The target is an HTH hxlR-type domain-containing protein from Actinomycetes.

Target sequence: MAARGGCKAVVADKWSMRVVSDLGAGPRRFTDLKRGLEGISQRMLTVTLRSLERDGIVTRTVLQVMPPNVTYELTPMGTAMLEAATPLLRWSTDYLPRITEARADYDARPGD

Starting minibinder: SFARLLNRFFVYLGLRLEEELGLTPEETEEYDRLIEEAYREVEAREEAGEEDDEETVRIFLNAHLRFLDYLAARRAA

Predicted starting complex, target first:
Amino acid sequence: MAARGGCKAVVADKWSMRVVSDLGAGPRRFTDLKRGLEGISQRMLTVTLRSLERDGIVTRTVLQVMPPNVTYELTPMGTAMLEAATPLLRWSTDYLPRITEARADYDARPGD
Amino acid sequence: SFARLLNRFFVYLGLRLEEELGLTPEETEEYDRLIEEAYREVEAREEAGEEDDEETVRIFLNAHLRFLDYLAARRAA
Repeated sequence: MAARGGCKAVVADKWSMRVVSDLGAGPRRFTDLKRGLEGISQRMLTVTLRSLERDGIVTRTVLQVMPPNVTYELTPMGTAMLEAATPLLRWSTDYLPRITEARADYDARPGD
Repeated sequence: SFARLLNRFFVYLGLRLEEELGLTPEETEEYDRLIEEAYREVEAREEAGEEDDEETVRIFLNAHLRFLDYLAARRAA
């Protein structure tokens, strides 16, 4: 078991990746992210954003207006991570019917 | 770490598969289990001083492929 009880690492990363997915559509304020992520607590979103910022996936921008405007957005690395997933996602969704079909064809071959 | 990055990458893929294929809760739990198993295996190797980026990729890819095989079999029935 992992030090945090096995399933907790995956759950924590699910919040991280939901945040990243939301930011794929453009910069968001904290309140926009919290509203879009049903069930996330303010503390969990804060911790998640700090972790993503520390790892270089997300950046925080403070616009000096009144009141101050704080937004989060993907770094180029964060954007690249989402783009790198697309071909594997497409292949994966194509794979299911093709493996079923290939197996059926193989199994239907004459023994001779 | 590279392991942490790949774990995040495959977690994201899982979320997208869930959306695009309409995974049931049972199917989602199986994906999570397989990815967690892969992450634990990589962690154990790193703790033993056996870091290898290519092997790390292979471990996660195997977990991903095992899930696709599971799903194909389940949906063929």

All structures and mutational effects described here come from computation, and none was measured in an experiment.

## Glu36Gln

Glu36Gln, in the binder's second helix, leaves predicted affinity about the same and is not kept. Both side chains rest against target Val10, a contact that needs no charge. Elsewhere, binder Glu20 loses its salt bridge to target Arg90 at no evident cost.

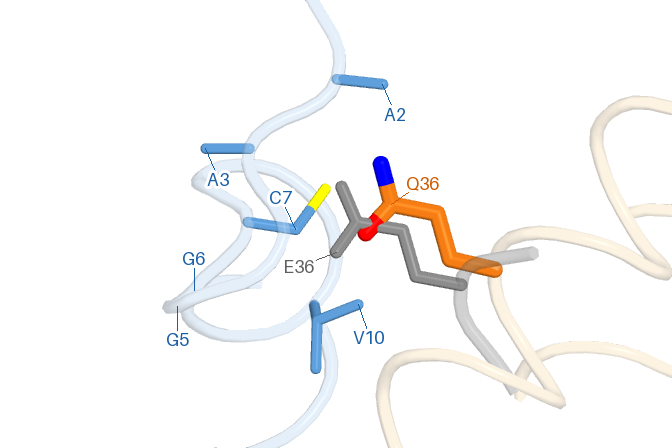
Glu36Gln near target Cys7 and Val10, with the old side chain in gray, the new one in orange and target residues in blue. Throughout, dashed lines are the polar contacts of just the one model drawn; some don't hold up in repeat predictions, and the text doesn't count them.

## Leu13Phe

With Leu13Phe in the first helix, the modelled interaction gets much weaker. Phenylalanine meets the same target residues as leucine (Ala85, Leu88 and Leu89), while binder Tyr39 gains target Ala9 and the Glu20 salt bridge disappears. The ring suits this hydrophobic patch chemically, so its bulk is the likelier problem. Leucine stays.

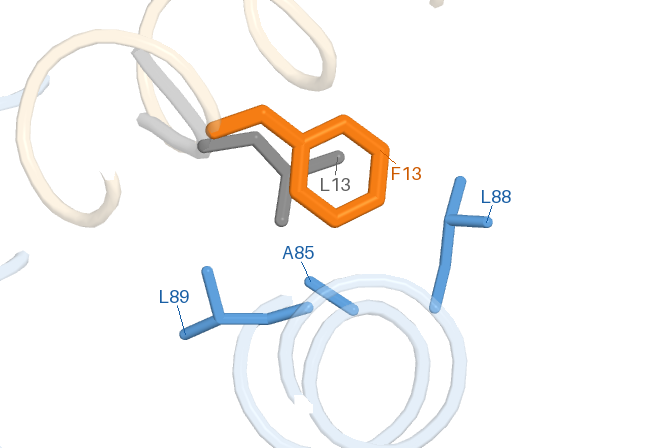
Leu13Phe with target Ala85, Leu88 and Leu89.

## Leu15Tyr/Leu68Phe

Leu15Tyr/Leu68Phe scores far below the parent sequence and is dropped. Leu15, in the first helix, normally lies against target Met17 and Arg18, and Leu68, in the third, against Ser92 and Tyr95. The variant cannot be placed reliably on the target, so its contacts are unknown. Either aromatic ring, or both, may be too large.

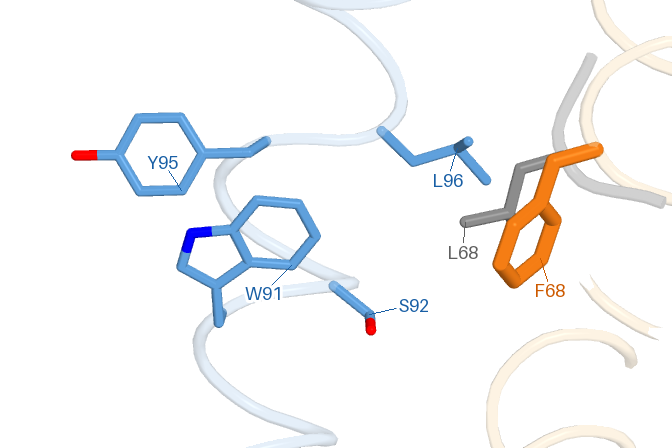
Leu68Phe with target Trp91, Ser92, Tyr95 and Leu96.

## Leu68Ile

Predicted affinity hardly moves with Leu68Ile, so the parent sequence stands. Isoleucine holds on to target Tyr95 but lets go of Ser92, and binder Leu13 slips off target Ala85. Position 68 apparently tolerates a different branching pattern in a hydrophobic side chain of the same size.

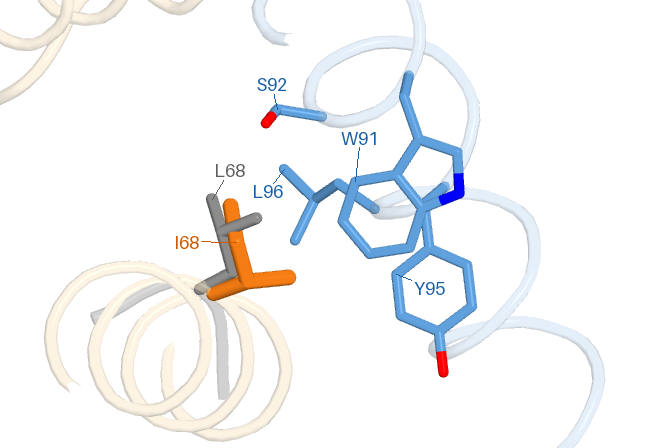
Leu68Ile with target Ser92 and Tyr95.

## Asn7Leu/Arg8Lys

Asn7Leu/Arg8Lys, in the first helix, is predicted to bind more tightly and becomes the parent sequence. Position 7 trades a hydrogen bond to target Asp13 for a nonpolar contact with Ala9. Lysine retains arginine's salt bridge to target Asp13 and its contact with Met17, though in this model it lacks the links to Asp55 and Ser51.

Binder Val11 and Ile35 also gain contact with target Val10, and Glu36 hydrogen bonds to the backbone of target Lys8. A closer fit around this stretch of the target may explain the gain, but neither mutation can be credited alone.

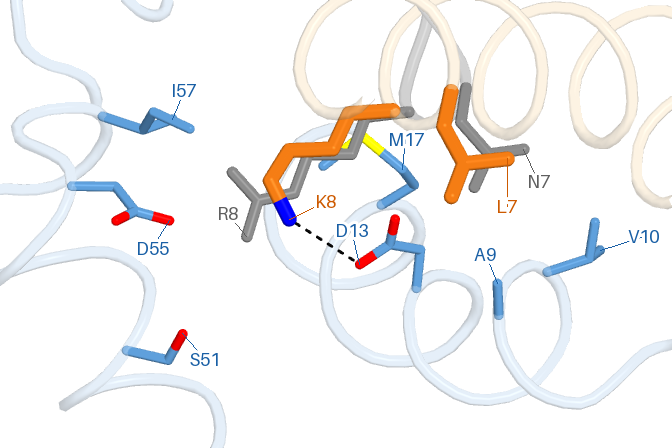
Asn7Leu/Arg8Lys with target Ala9, Asp13, Met17 and Asp55.

## Arg16Leu

Arg16Leu, also in the first helix, scores level with the parent sequence and is not adopted. Leucine takes over arginine's contact with target Leu89, while binder Leu13 loses Ala85. This suggests that arginine contributes through its hydrocarbon stem and that its charge matters little.

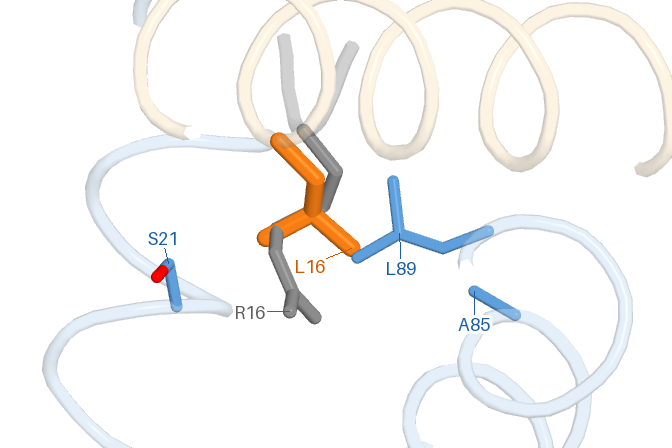
Arg16Leu with target Ala85 and Leu89.

## Glu20Ile

Predicted affinity is higher with Glu20Ile, which is carried forward. In the parent sequence, this glutamate near the end of the first helix leans on target Leu89 and no longer pairs with Arg90. Isoleucine contacts target Thr93 instead. The benefit plausibly comes from replacing an unpaired charge with a side chain that can settle against threonine's methyl group.

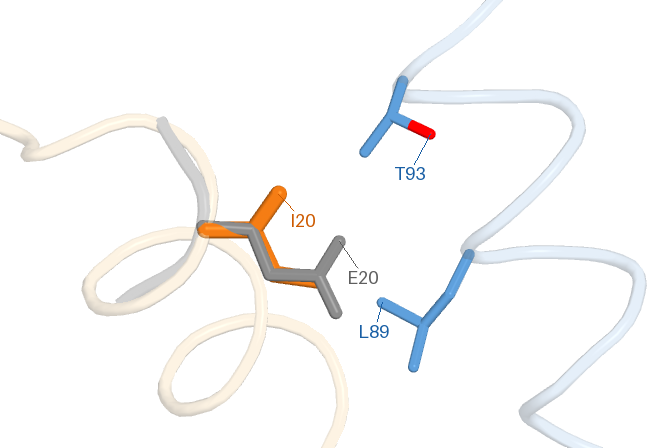
Glu20Ile with target Leu89 and Thr93.

## Glu36Asp/Arg40Lys

The modelled interaction gets weaker with Glu36Asp/Arg40Lys, and both second-helix mutations are discarded. Glu36 by now runs along the target from Gly6 to Val10, hydrogen bonding to the backbone of Lys8, Ala9 and Val10. Aspartate only touches Cys7 and Val10, and Lys40 loses arginine's hydrogen bond to the target Gly6 backbone. Both charges are conserved, so reach and geometry probably matter, although the two effects cannot be separated.

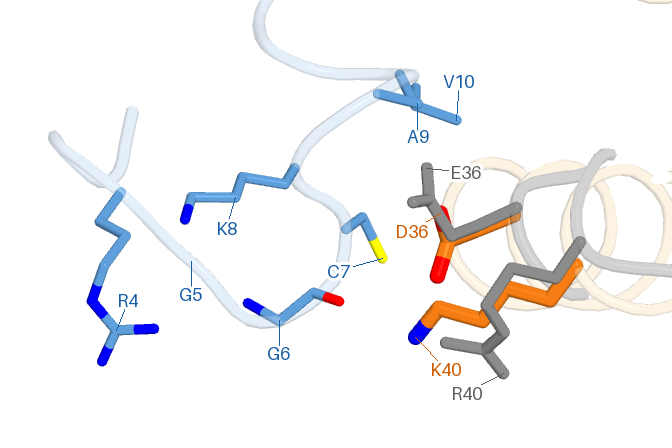
Glu36Asp/Arg40Lys beside the target segment from Arg4 to Val10.

## Asp32Lys

Asp32Lys makes the binder far less likely to bind, by the model, and is rejected. This second-helix aspartate forms a salt bridge with target Lys14 and touches Cys7 and Val10, of which lysine keeps only Val10. Binder Val11 and Ile35 lose target Val10, and Glu36 loses its hydrogen bond to that residue's backbone. Putting a positive charge near target Lys14 likely unsettles the whole area.

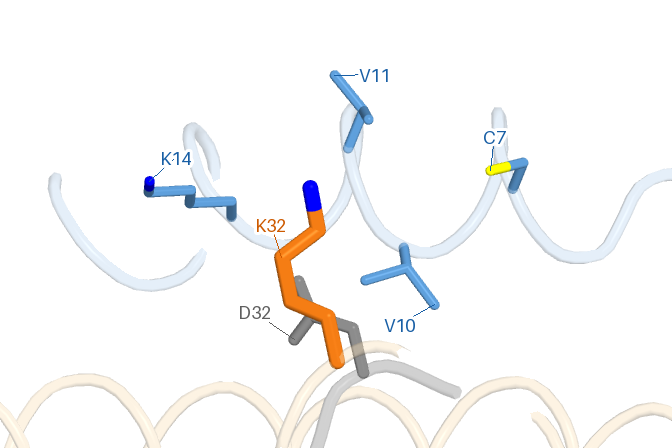
Asp32Lys with target Cys7, Val10 and Lys14.

## Arg16Phe

Arg16Phe is predicted to bind much more weakly, so arginine remains. The ring still contacts target Leu89, but binder Leu21 comes away from target Thr93, a small change for so large a drop. Since leucine is tolerated here, the rigid aromatic shape is a likelier cause than the missing charge.

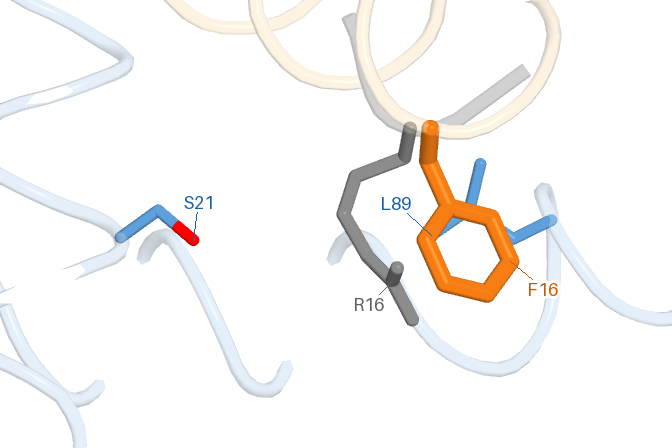
Arg16Phe with target Ser21 and Leu89.

## Arg40Tyr/Ala72Ser

Arg40Tyr/Ala72Ser scores below the parent sequence and is set aside. Tyrosine gives up the hydrogen bond to the target Gly6 backbone and lies against target Arg4. In the third helix, Ala72 only grazes target Leu96, Ile99 and Arg103, whereas serine makes firmer contact with Ile99. Meanwhile, target Val10 loses its contacts with binder Val11 and Ile35 and its hydrogen bond to Glu36. Those losses may outweigh the new contacts, whichever mutation causes them.

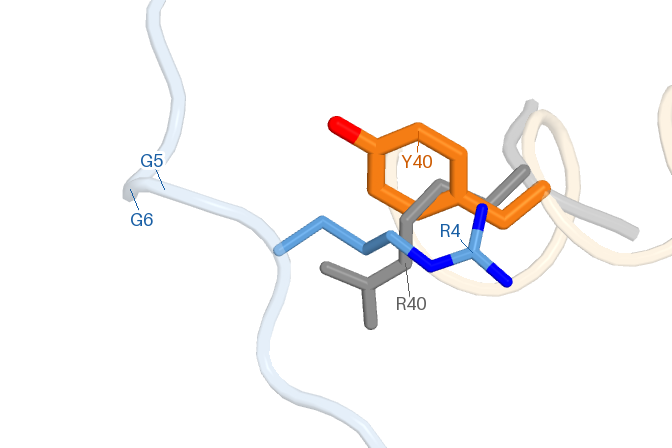
Arg40Tyr with target Arg4, Gly5 and Gly6.

## Leu13Val

Leu13Val raises predicted affinity and joins the parent sequence. Of leucine's target partners Ala85, Leu88 and Leu89, valine keeps only Leu88, but binder Phe9 and His64 now reach Leu88 too. Given the result with phenylalanine, the site looks cramped, and a smaller side chain may let its neighbors move closer to the target.

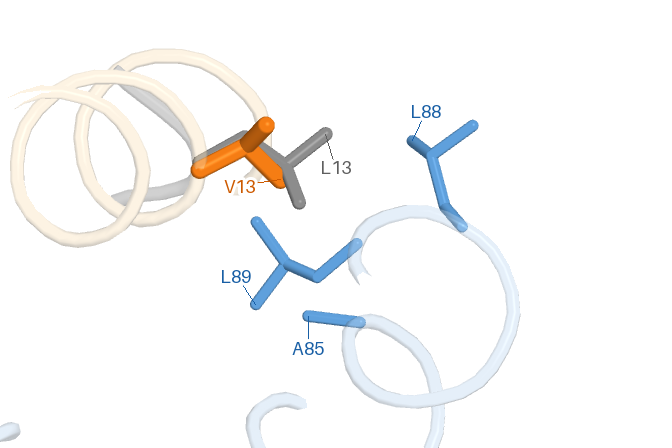
Leu13Val with target Ala85, Leu88 and Leu89.

## Val11Ala/Leu15Ala

Predicted affinity is far lower for Val11Ala/Leu15Ala, and the variant is dropped. Val11 in the first helix fits among target Val10, Asp13, Lys14 and Met17, but alanine reaches only Asp13. Ala15 loses leucine's hold on target Met17 and Arg18, merely brushing Lys14 and Arg18. Binder Asp32 also loses target Cys7, and Glu36 loses Ala9. Trimming both side chains probably leaves a gap over Met17, though this variant cannot apportion the effect.

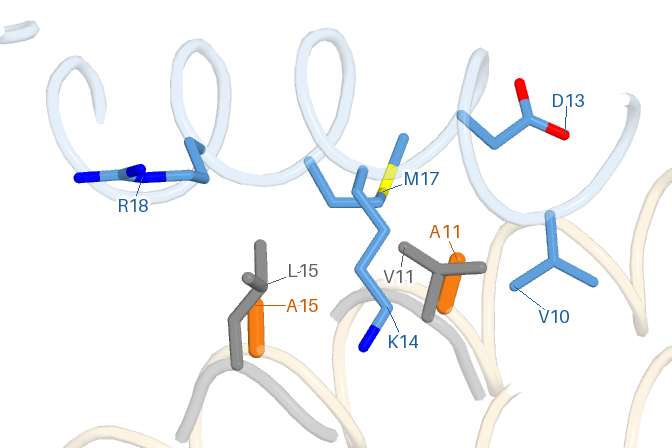
Val11Ala/Leu15Ala with target Val10, Asp13, Lys14, Met17 and Arg18.

## Ile35Trp

With Ile35Trp in the second helix, the binder is predicted to bind more weakly, so isoleucine is retained. It sits against target Val10, which tryptophan only skims despite its size. Binder Asp32 again loses target Cys7, and Glu36 loses Ala9, including the backbone hydrogen bond. The indole ring probably fits poorly here and displaces its neighbors.

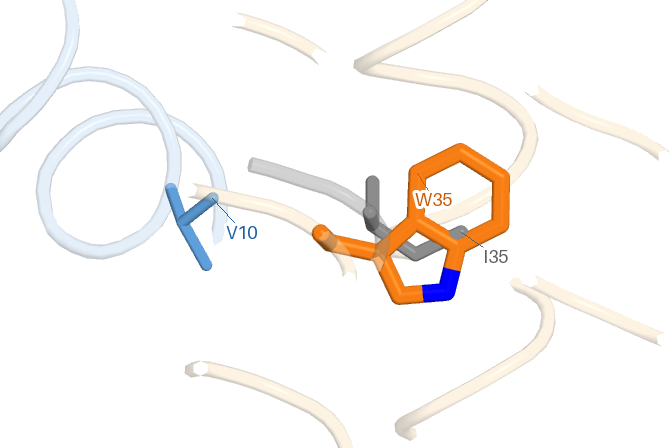
Ile35Trp with target Val10.

## Arg33His

Arg33His makes no real difference to the modelled interaction and is not kept. This second-helix arginine has only a glancing contact with target Cys7. Histidine rests against target Arg4 instead, while binder Asp32 loses Cys7. The position seems peripheral enough for such an exchange to matter little.

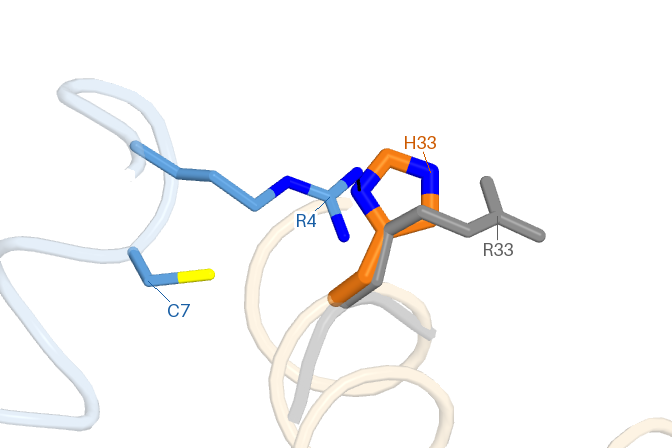
Arg33His with target Arg4 and Cys7.

## Val11Tyr

Val11Tyr scores well below the parent sequence, a large loss that leaves valine in place. Tyrosine touches target Asp13 but loses Val10, Lys14 and Met17. Binder Leu7, Phe9 and Asp32 also part from target Ala9, Leu88 and Cys7, respectively. Such scattered losses suggest that the ring cannot fit valine's niche and shifts the binder.

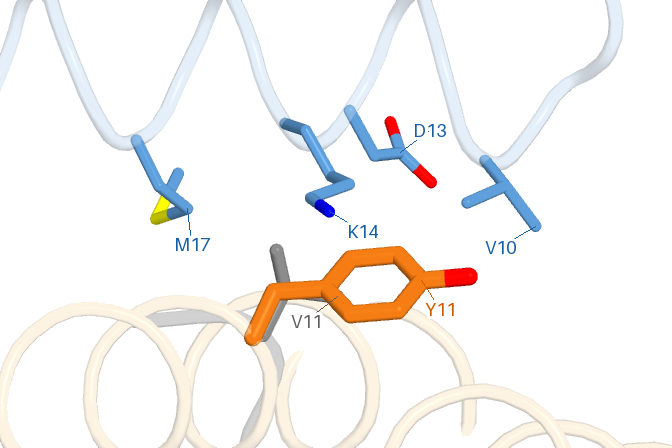
Val11Tyr with target Val10, Asp13, Lys14 and Met17.

## Leu15Ala

The modelled interaction gets far weaker with Leu15Ala, which is rejected. Leucine covers target Met17 and Arg18, whereas alanine makes no lasting contact, and binder Val11 loses target Lys14. A methyl group is presumably too short to bridge the gap. This mutation could by itself account for the Val11Ala/Leu15Ala result, so the cost of Val11Ala remains unknown.

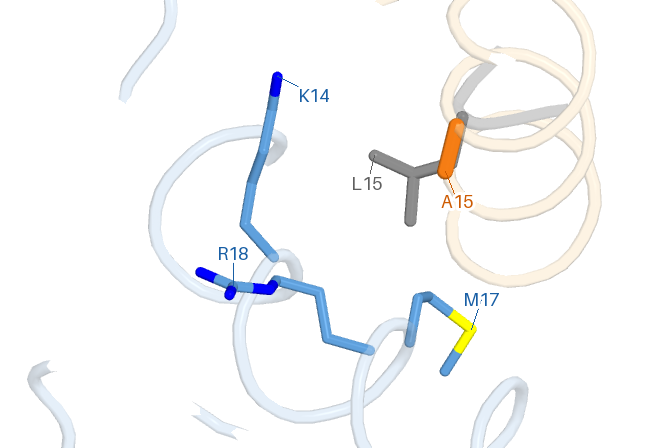
Leu15Ala with target Lys14, Met17 and Arg18.

## Lys8Pro/Asp69Arg

Lys8Pro/Asp69Arg is less likely to bind, by the model, and is not adopted. In the current parent sequence, binder Lys8 forms salt bridges with target Asp13 and Asp55 and touches Met17 and Ile57. Proline keeps only Met17 and may distort the helix. In the third helix, Arg69 replaces aspartate's salt bridge to target Arg103 with a like charge that hardly reaches Ile99 or Arg103. Binder Ala72 gains target Ile99, but Phe9 and Phe10 lose Leu88. Either mutation could explain the decline.

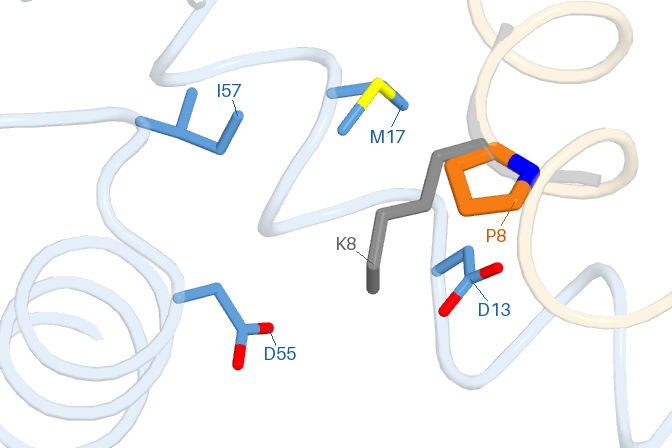
Lys8Pro with target Asp13, Met17, Asp55 and Ile57.

## Lys8Leu/Arg40Gln

Predicted affinity is lower with Lys8Leu/Arg40Gln, so the parent sequence is unchanged. Leucine contacts target Asp13 and Met17 but cannot form salt bridges. Position 40 is only loosely engaged, near target Arg4, Lys8 and Ala9 as arginine and near Gly6 as glutamine. Binder Leu7, Asp32 and Ile35 lose target Ala9, Cys7 and Val10, respectively. The missing charge at position 8 is a plausible cause, but it is not tested alone.

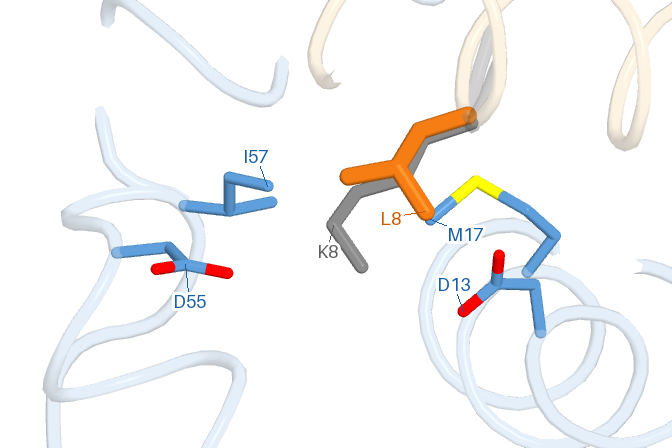
Lys8Leu with target Asp13, Met17, Asp55 and Ile57.

## What the predictions favor

The best design is Asn7Leu/Arg8Lys/Leu13Val/Glu20Ile, which scores far above the starting sequence and has a confidently modelled interface.

Final sequence: SFARLLLKFFVYVGLRLEEILGLTPEETEEYDRLIEEAYREVEAREEAGEEDDEETVRIFLNAHLRFLDYLAARRAA

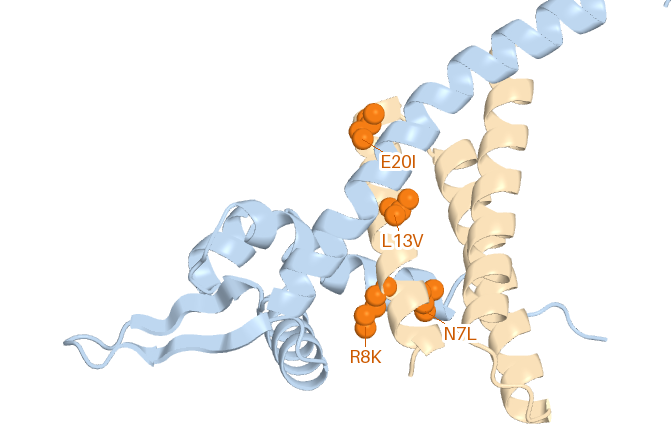
The final complex, with the target in pale blue, the binder in pale orange and side chains that differ from the start as orange spheres.

The predictions favor aliphatic side chains of closely matched size along the binder's first helix. Val11 fits among target Val10, Asp13, Lys14 and Met17, and position 15 needs leucine's reach to cover Met17 and Arg18. Against the target helix carrying Leu88, Leu89 and Thr93, valine is preferred at 13 and isoleucine at 20, while arginine or leucine serves at 16. Binder Phe9, Phe10 and Tyr12 also line the interface but are never varied.

Around target Ala9 and Val10, the favored arrangement has Leu7 and Ile35 making nonpolar contacts and Glu36 reaching the backbone. Binder positions 33 and 68 accept histidine and isoleucine without gain.

Charges should complement the target. The clearest case is binder Asp32 opposite target Lys14. Binder Lys8 opposite Asp13 and Asp55, and Asp69 opposite Arg103, fit the same pattern, though their evidence comes only from paired mutations.

The changes to avoid are reversing the charge at 32, shortening Leu15 to alanine, and placing large aromatic rings at 11, 13, 16 or 35. On this target, a hydrophobic side chain appears to help only when it fits without pushing its neighbors away.